Target, a DNA-binding transcriptional regulator of the HxlR family from Actinomycetes: MGATDHLLCPAAKAMELFDERWTLLVVRELVLGSKRFNELRRQLPEVSPSVLSKRLHRLAITGIVRKSMVDGDVHYVLTEAGRDLRPVVEALGAWGARWLESTDDASARS
Starting antibody Fv, heavy chain (HC) and light chain (LC): VH: EVQLQQSGAELVRPGALVKLSCKASGFTSTRYRIHWVKQRPEQGLELIGWIGMSSGRTIYDPKFQDKASITADTSSNTAYLQLSSLTSEDTAVYYCARNVGYSAKYWGQGTTLTVSS VL: DIKMTQSPSSMSASLGESVTITCKASRDIFLPVSWYQQKPWKSPKTLIYYAYLLLDGVPSRFSGSGSGQDYSLTISSLESDDTATYYCLQSRGSVGTFGSGTKLELK

Folding the sequences together gives this model.
């Protein structure tokens, strides 16, 4: 009962970005430094190239990631907004490390 | 009671093959890894590799790729470490442990392997 | 391919002192560092995981900290029972790598 005003909630808005599988793990890898597309693929081998490309595109149009030219190659870099996600990813990892026992859920590759 | 029980000490000759076991009991899930750790006398710890007890997926440190084979029998919740072409460098204590690097509360008691002529 | 440089290799300290053991990763590993205590002829015992999470049943005088490449284990108010060898482990890679160990002795 009542209005669904939680759609205006900042956390609900953030979840619109992170509802898709792998999005925060892509951010996590970029917290470790800028990367070329193939470097991200090597760090996230379970993510297909097409899925990774879609995640990077979504992160770019929402202002979390940008492309930068380094020595003639495209690198993906976190924006200021993207870098502010480091504590969020760290907290998620800590919660998962404490409360989730499963370590043998190899994801199917797309 | 949750525990990891390892097989008994082994005394073997060079060139032989040995299979060590690690039986898990009291666990409510198989969605965990069993890690194998080597410790030579008066030396540090080395990770050999691990097996996912649900998936059967194995991962090895490259140093042990041609030395070790990790398997599991999910019906008995038992992981195995097979070591081949044994030399004196394989003389060590071998531990199994659940989820090393995470909340790895459970370690086996260790199995001493002695490779002697 | 992540190296863990653990220091010091050995140390002595007095009862009641606070000591810090460090591990430096060869690159930013984003917190998957754990710490182990091992006494002679015993299995390792997990103290800390995910850089700072204390395993249930471990005394609160043990604490972990760090981020990026630099991680540390601190033992406050040393007790005689703390005489042991301590190891760090990085687990960002698929297998993981132990540090070389730090032998802690009481004066």
């Amino acid at each position: 009962m009542g209005a669904t005003d939680h759609l205006l909630c900042p956390a609900a808005k953030a979840m619109e970005l992170f509802d898709e599988r792998w999005t925060l793990l892509v951010v996590r890898e970029l917290v470790l430094g800028s990367k070329r597309f193939n470097e991200l693929r090597r760090q996230l081998p379970e993510v297909s190239p097409s899925v990774l490309s879609k995640r990077l595109h979504r992160l770019a149009i929402t202002g979390i990631v940008r492309k930068s030219m380094v020595d003639g190659d495209v690198h993906y870099v976190l924006t200021e907004a993207g870098r502010d996600l480091r504590p969020v990813v760290e907290a998620l990892g800590a919660w998962g490390a404490r409360w989730l026992e499963s370590t043998d859920d190899a994801s199917a590759r797309s | 009671e949750v525990q990891l029980q390892q097989s008994g000490a082994e005394l073997v000759r060079p060139g032989a093959l040995v299979k060590l076991s690690c039986k898990a009991s009291g666990f409510t899930s198989t969605r965990y890894r069993i890690h194998w750790v080597k410790q030579r006398p008066e030396q540090g710890l080395e990770l050999i590799g691990w097996i996912g007890m649900s998936s059967g997926r194995t991962i090895y440190d490259p140093k042990f790729q041609d030395k070790a084979s990790i398997t599991a029998d999910t019906s008995s919740n038992t992981a195995y470490l097979q070591l081949s072409s044994l030399t004196s460098e394989d003389t060590a204590v071998y531990y199994c442990a659940r989820n090393v690097g995470y909340s790895a509360k459970y370690w086996g008691q260790g199995t001493t392997l002695t490779v002697s002529s | 391919d992540i190296k863990m440089t653990q220091s010091p290799s050995s140390m002595s300290a007095s009862l009641g002192e606070s000591v810090t053991i460090t591990c430096k990763a060869s690159r930013d590993i984003f917190l998957p560092v754990s710490w182990y205590q091992q006494k002679p002829w015993k299995s390792p015992k997990t103290l800390i995981y995910y850089a700072y999470l204390l395993l249930d049943g471990v005394p609160s005088r043990f604490s972990g900290s760090g981020s990026g490449q630099d991680y540390s284990l601190t033992i406050s108010s040393l007790e005689s029972d703390d005489t042991a060898t301590y190891y760090c482990l990085q687990s960002r890679g698929s297998v993981g790598t132990f540090g070389s160990g730090t032998k802690l002795e009481l004066k």

Residues are numbered sequentially along each chain as shown. The site on the target combined helical residues (Arg28, Val31, Leu32, Arg86, Val89, Glu90, Gly93, Ala94, Ala97 and Arg98) with a loop running from Glu101 to Asp105. It therefore offered a basic and greasy corner, a stretch of helix lined with small residues, and an acidic loop. In the starting model, LC covered the helices: Asp28 formed a salt bridge with target Arg86, Phe30 lay in the greasy corner, and Tyr49 and Tyr50 rested on the small residues. HC met the loop, largely through backbone hydrogen bonds from Met53, Ser54 and Ser55 to target Asp104. No binding was measured for any design here; the structures and the outcomes alike are computed predictions.

The first round tested p.Phe30Leu in LC, in the first CDR. Following this mutation, the target was predicted to be bound better than by the starting design. Phe30 had packed against target Val31, Leu32, Arg86, Val89 and Glu90; Leu30 gave up Val89 and reached Arg28. A compact, flexible aliphatic side chain may simply fit this corner better than a flat ring. The Leu30 design became the current lead.

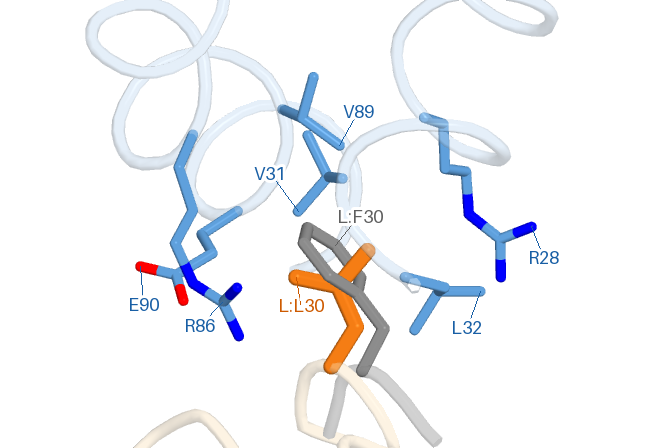
LC p.Phe30Leu, with the old side chain in gray, the new one in orange and target residues, including Leu32, Arg86 and Val89, in blue. In every panel, a dashed line is a polar contact in that particular model; only those that persist from model to model count as bonds in the text.

The next round joined three LC mutations, p.Asp28Gln + p.Tyr49Ser + p.Tyr50Arg. This variant, modelled in complex with the target, was seemingly a far weaker binder, and the lead stood. Asp28 had held its salt bridge with target Arg86, Tyr49 had packed on Ala97, and Tyr50 had covered Gly93, Ala94 and Ala97. The variant had no reliably predicted placement, so its new contacts cannot be read. Losing a negative charge and two aromatic rings together is a plausible cause, but the round could not apportion the blame.

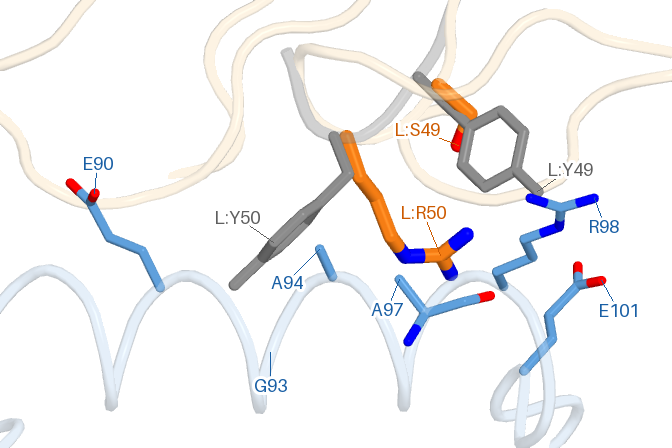
LC p.Tyr49Ser and p.Tyr50Arg, laid onto the earlier design's pose, near target Gly93, Ala94 and Ala97.

Binding was then evaluated for p.Leu53Asn in LC, in the second CDR, which was predicted neither to help nor to hurt. Leu53 had packed on target Ala97 and Arg98, whereas the Asn53 side chain hydrogen-bonded to the backbone of Ala94. A polar contact seems to have replaced a greasy one at no net cost. The lead was unchanged.

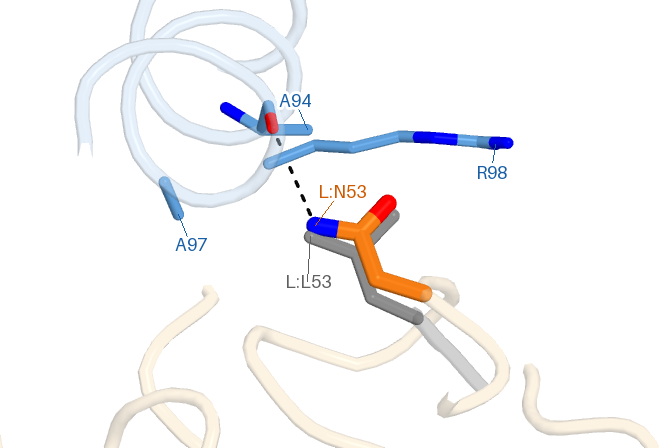
LC p.Leu53Asn beside target Ala94, Ala97 and Arg98.

In HC, p.Ser103Val altered the third CDR. The affinity it conferred was predicted to equal that of the current lead, which was kept. Neither Ser103 nor Val103 made a steady contact with the target, which fits the absence of any effect.

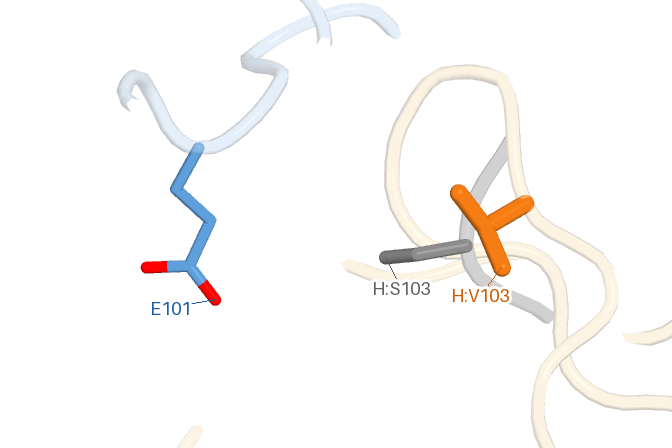
HC p.Ser103Val, drawn with target Glu101.

Attention returned to LC position 30 with p.Leu30Val. In the predictions, this variant looked like a worse binder than the current lead, so Leu30 stayed. Leu30 had touched target Arg28, Val31, Leu32, Arg86 and Glu90; Val30 kept only Leu32 and Glu90. The shorter side chain probably could not fill the corner, and new HC contacts with Asp104 and Asp105 did not make up for it.

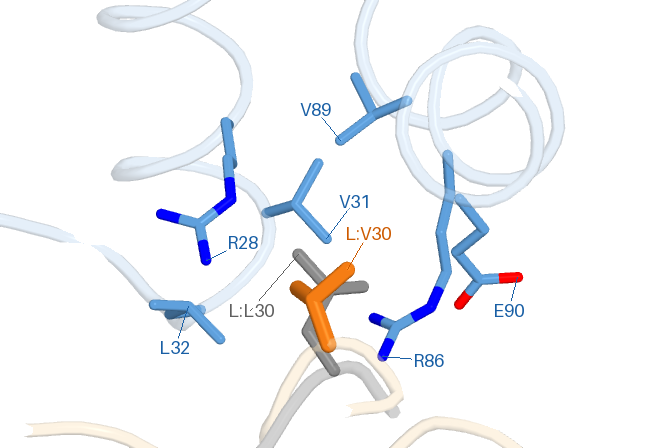
LC p.Leu30Val among target Arg28, Val31, Leu32 and Arg86.

The following round placed p.Ser55Thr in the second CDR of HC. Effect on affinity: none expected, and the lead was retained. Ser55 had only grazed target Asp105, while Thr55 packed on Asp104 and Asp105 and made a backbone hydrogen bond to Asp104. The contacts looked richer, yet the prediction did not move, and nothing in the model explains why.

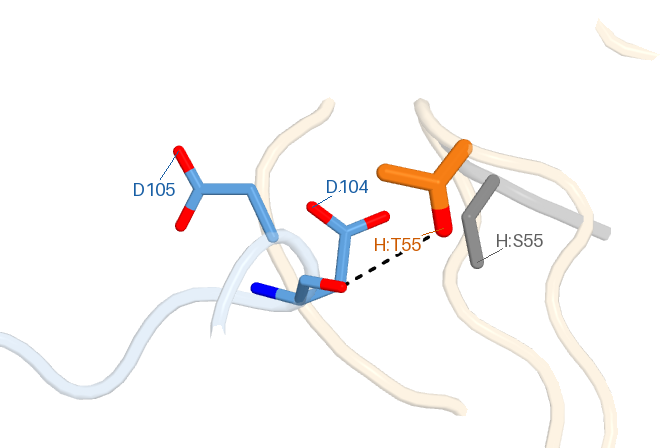
HC p.Ser55Thr facing target Asp104 and Asp105.

Another combination was HC p.Ser103Ile + LC p.Asp28Asn + LC p.Ile29Val. Following these mutations, the target was predicted to be bound far worse than by the current lead, which remained in place. Asp28 had packed on target Leu32 and bridged to Arg86; Ile29 had made only marginal contact with Leu32, and HC Ser103 none that was steady. The variant's placement was not predicted with confidence. Asn is close to Asp in size but uncharged, so the lost salt bridge is a likely contributor, though the other two mutations cannot be cleared.

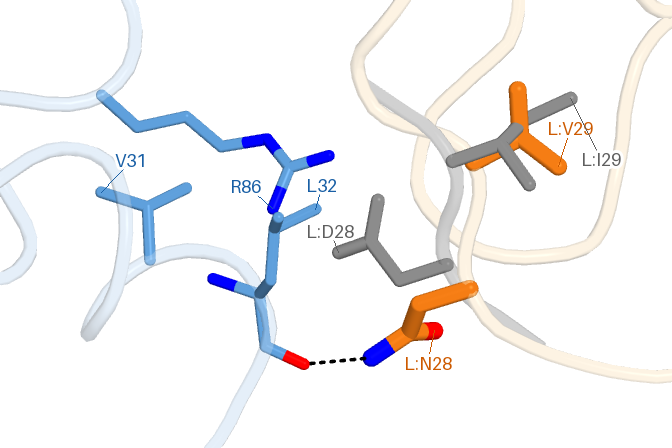
LC p.Asp28Asn and p.Ile29Val near target Val31, Leu32 and Arg86.

Next came HC p.Arg57Thr + HC p.Ser103Asn + LC p.Leu31Glu. This variant, modelled with the target, was seemingly a much weaker binder, and the lead held. Neither HC residue had touched the target steadily, but LC Leu31 had packed on target Glu90. Glu31 would set one negative charge near another, a reasonable suspicion that the round could not isolate, since no dependable pose emerged.

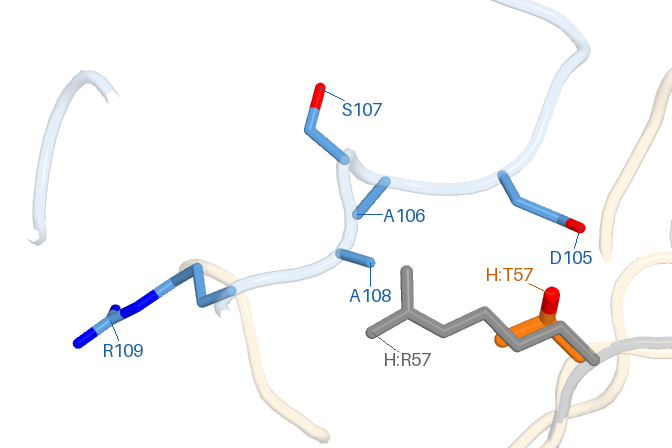
HC p.Arg57Thr, laid onto the earlier design's pose, near target Asp105 and Arg109.

Binding was also evaluated for p.Asp28Tyr in LC, made alone, which was predicted to hurt binding badly. The lead did not change. Tyr28 could not have kept the salt bridge that Asp28 made with target Arg86, and its bulk may have added to the trouble. The model gave no trustworthy position for the new side chain.

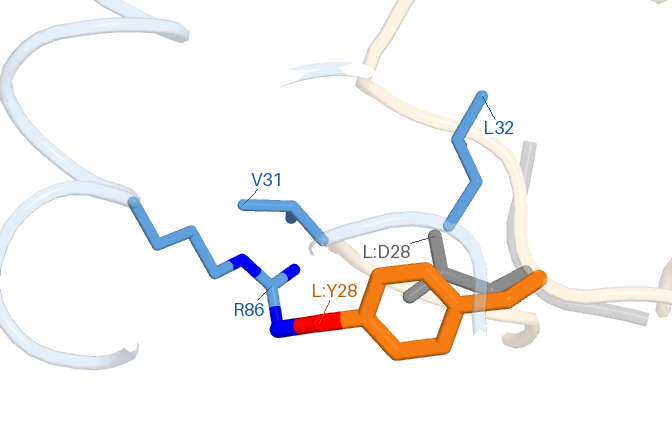
LC p.Asp28Tyr near target Val31, Leu32 and Arg86.

The round after that combined HC p.Ser54Asp + LC p.Leu30Phe + LC p.Leu55His. The affinity they conferred was predicted to trail that of the current lead, which was kept. Phe30 regained target Val89 while keeping the contacts of Leu30; neither position 54 nor position 55 made steady contact before or after. The antibody also shifted on the target, bringing a salt bridge from HC Arg57 to Glu46, among other new contacts. The result agrees with the first round's preference for Leu over Phe, but the extra contacts do not explain it and the three mutations were not separated.

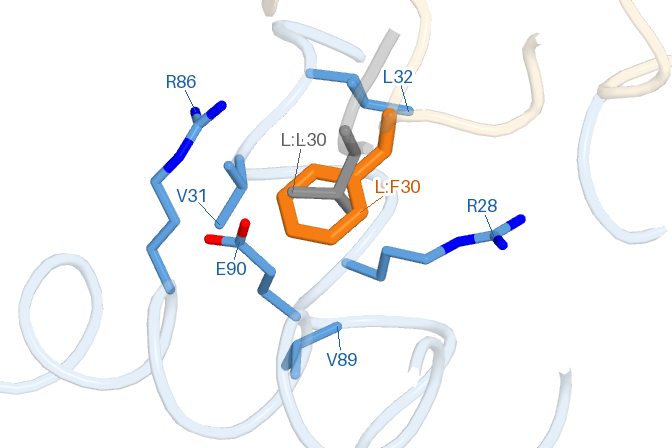
LC p.Leu30Phe among target Leu32, Arg86, Val89 and Glu90.

LC position 50 was then tested alone with p.Tyr50Leu. In the predictions, the variant looked like a far worse binder than the current lead, and Tyr50 stayed. Tyr50 had packed on target Gly93, Ala94 and Ala97, and no confident placement was found for Leu50. A broad aromatic ring probably covers these small residues in a way that an aliphatic chain does not.

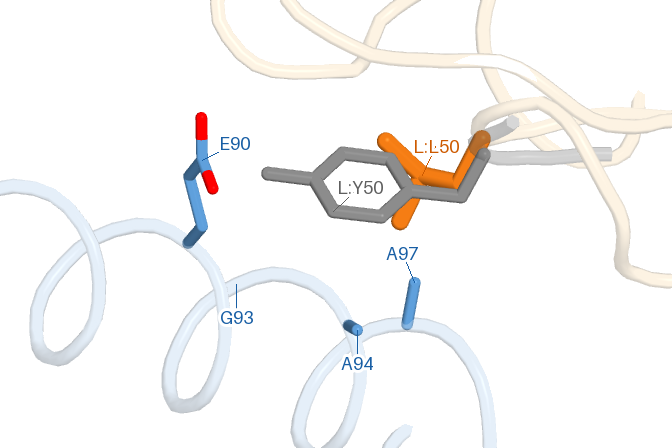
LC p.Tyr50Leu over target Gly93, Ala94 and Ala97.

Three mutations followed together, HC p.Arg33Lys + HC p.Arg57Tyr + LC p.Tyr49Ser. Effect on affinity: expected to be strongly detrimental, leaving the lead as it was. HC Arg33 had barely met target Asp104, HC Arg57 had no steady contact, and LC Tyr49 had packed on Ala97. Serine is too small to replace that aromatic surface, which may account for part of the loss, but the variant's pose was unreliable and the mutations were not tested singly.

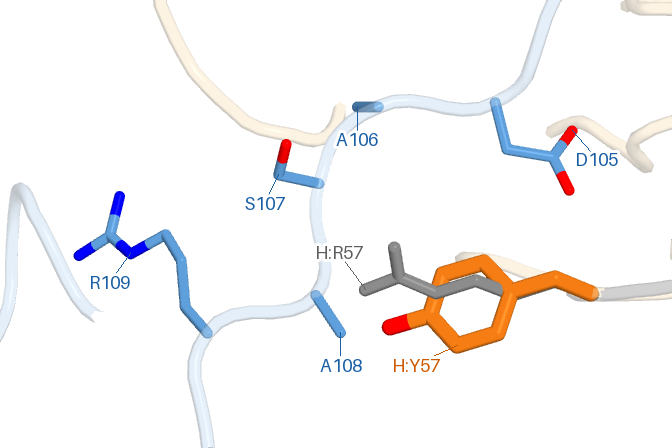
HC p.Arg57Tyr, laid onto the earlier design's pose, near target Asp105 and Arg109.

In the first CDR of HC, p.Tyr32Phe removed a single hydroxyl group. Following this mutation, the target was predicted to be bound better than by the current lead, and the Phe32 design took its place. Tyr32 had made no steady contact, and Phe32 only brushed target Thr103 and Asp104. Its neighbours changed more: HC Arg31 and Arg33 gained hydrogen bonds to Thr103. Losing the polar hydroxyl may have let this loop settle closer to the target.

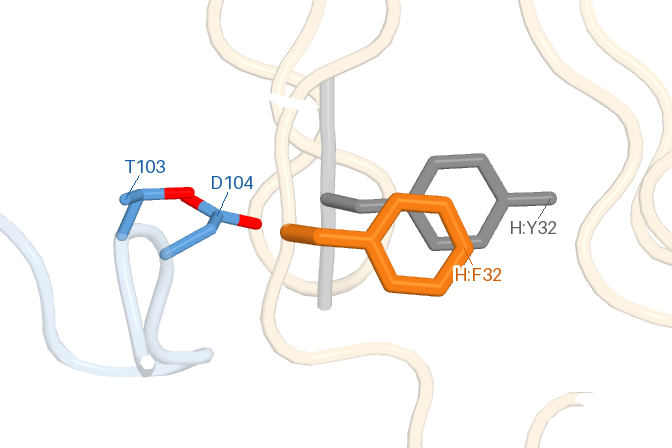
HC p.Tyr32Phe beside target Thr103 and Asp104.

Against this new lead, HC p.Ser55His was tried alone. The variant, modelled in complex with the target, was seemingly a weaker binder, so Ser55 was retained. Ser55 had hydrogen-bonded to target Asp104 through both backbone and side chain; His55 kept no steady contact, and the hydrogen bonds from Arg31 and Arg33 to Thr103 vanished as well. The larger ring may have disturbed the close approach of HC to the acidic loop.

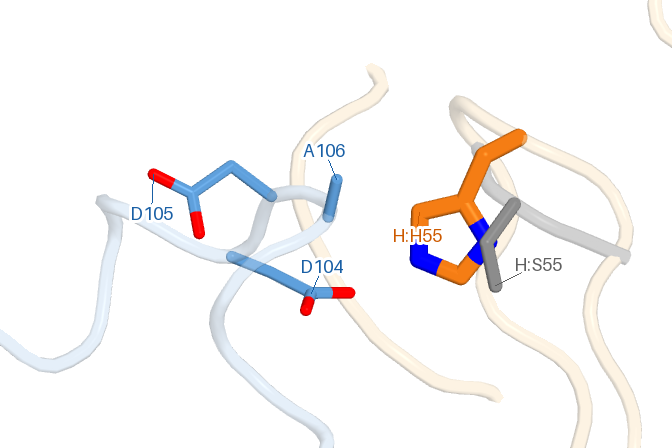
HC p.Ser55His near target Asp104 and Asp105.

The same HC mutation then reappeared in HC p.Ser55His + LC p.Arg92Glu + LC p.Gly93Trp. Binding was evaluated for the trio, which was predicted to help, and it became the current lead. LC Arg92 had sat close to target Arg28, like charge near like, while bridging to Glu29; Glu92 instead formed a salt bridge with Arg28. Trp93 packed on Leu32, where Gly93 had made no steady contact. The pose shifted, and His55 now packed on Asp104 and hydrogen-bonded to its backbone. Opposite charges and added aromatic surface offer a plausible reason. His55 alone had been unfavorable, so it cannot explain the gain by itself, and the two LC mutations were never separated.

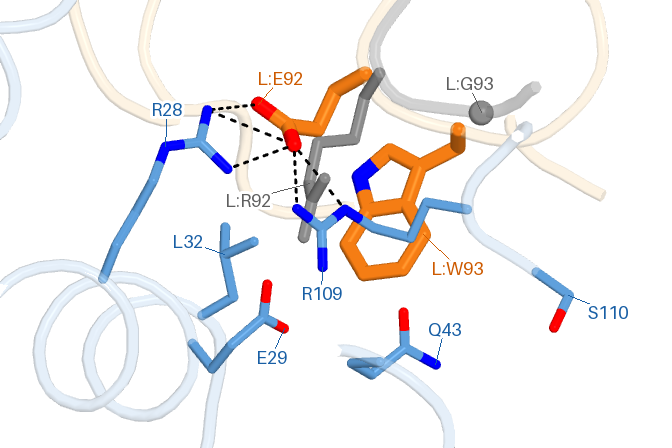
LC p.Arg92Glu and p.Gly93Trp near target Arg28, Glu29 and Leu32.

That design was the overall best. It carried HC p.Tyr32Phe + p.Ser55His and LC p.Phe30Leu + p.Arg92Glu + p.Gly93Trp, and was predicted to bind far better than the starting antibody, with moderate confidence in its modelled interface.

Final antibody Fv, heavy and light chains: VH: EVQLQQSGAELVRPGALVKLSCKASGFTSTRFRIHWVKQRPEQGLELIGWIGMSHGRTIYDPKFQDKASITADTSSNTAYLQLSSLTSEDTAVYYCARNVGYSAKYWGQGTTLTVSS VL: DIKMTQSPSSMSASLGESVTITCKASRDILLPVSWYQQKPWKSPKTLIYYAYLLLDGVPSRFSGSGSGQDYSLTISSLESDDTATYYCLQSEWSVGTFGSGTKLELK

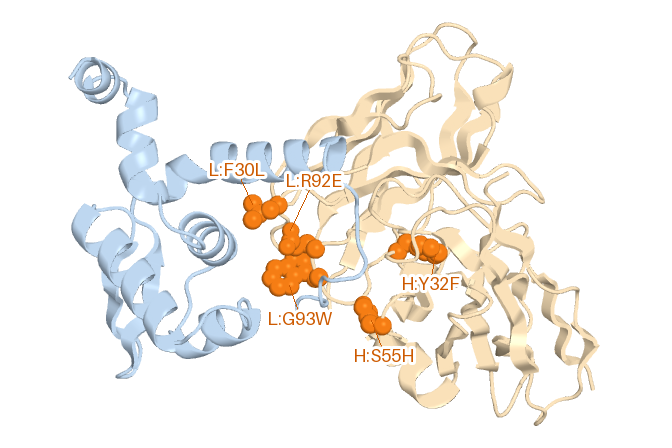
The whole final complex, with the target in pale blue, the binder in pale orange and the side chains that differ from the start as orange spheres.

Taken together, the predictions favor a light chain that anchors on the target's helices and a heavy chain that sits close to its acidic loop. LC position 28 should stay acidic to pair with target Arg86: Tyr alone was strongly unfavorable, and Gln and Asn fared badly in combinations. LC position 30 wants leucine, since valine appears too short and phenylalanine ranked lower. Tyrosine is favored at LC 50 over target Gly93, Ala94 and Ala97, and probably at LC 49, although Ser49 was only ever tested alongside other mutations. LC 53 tolerates either a greasy or a polar side chain. Glutamate at LC 92 and tryptophan at LC 93 are favored as a pair, facing Arg28 and Leu32. In HC, phenylalanine suits position 32, and backbone hydrogen bonds from the second CDR to Asp104 recur in the better models. Position 55 depends on its surroundings: serine and threonine ranked alike, while histidine was favorable only alongside the LC pair. What to avoid is losing the charge at LC 28, trimming the tyrosines and, more tentatively, placing an acid at LC 31 near target Glu90.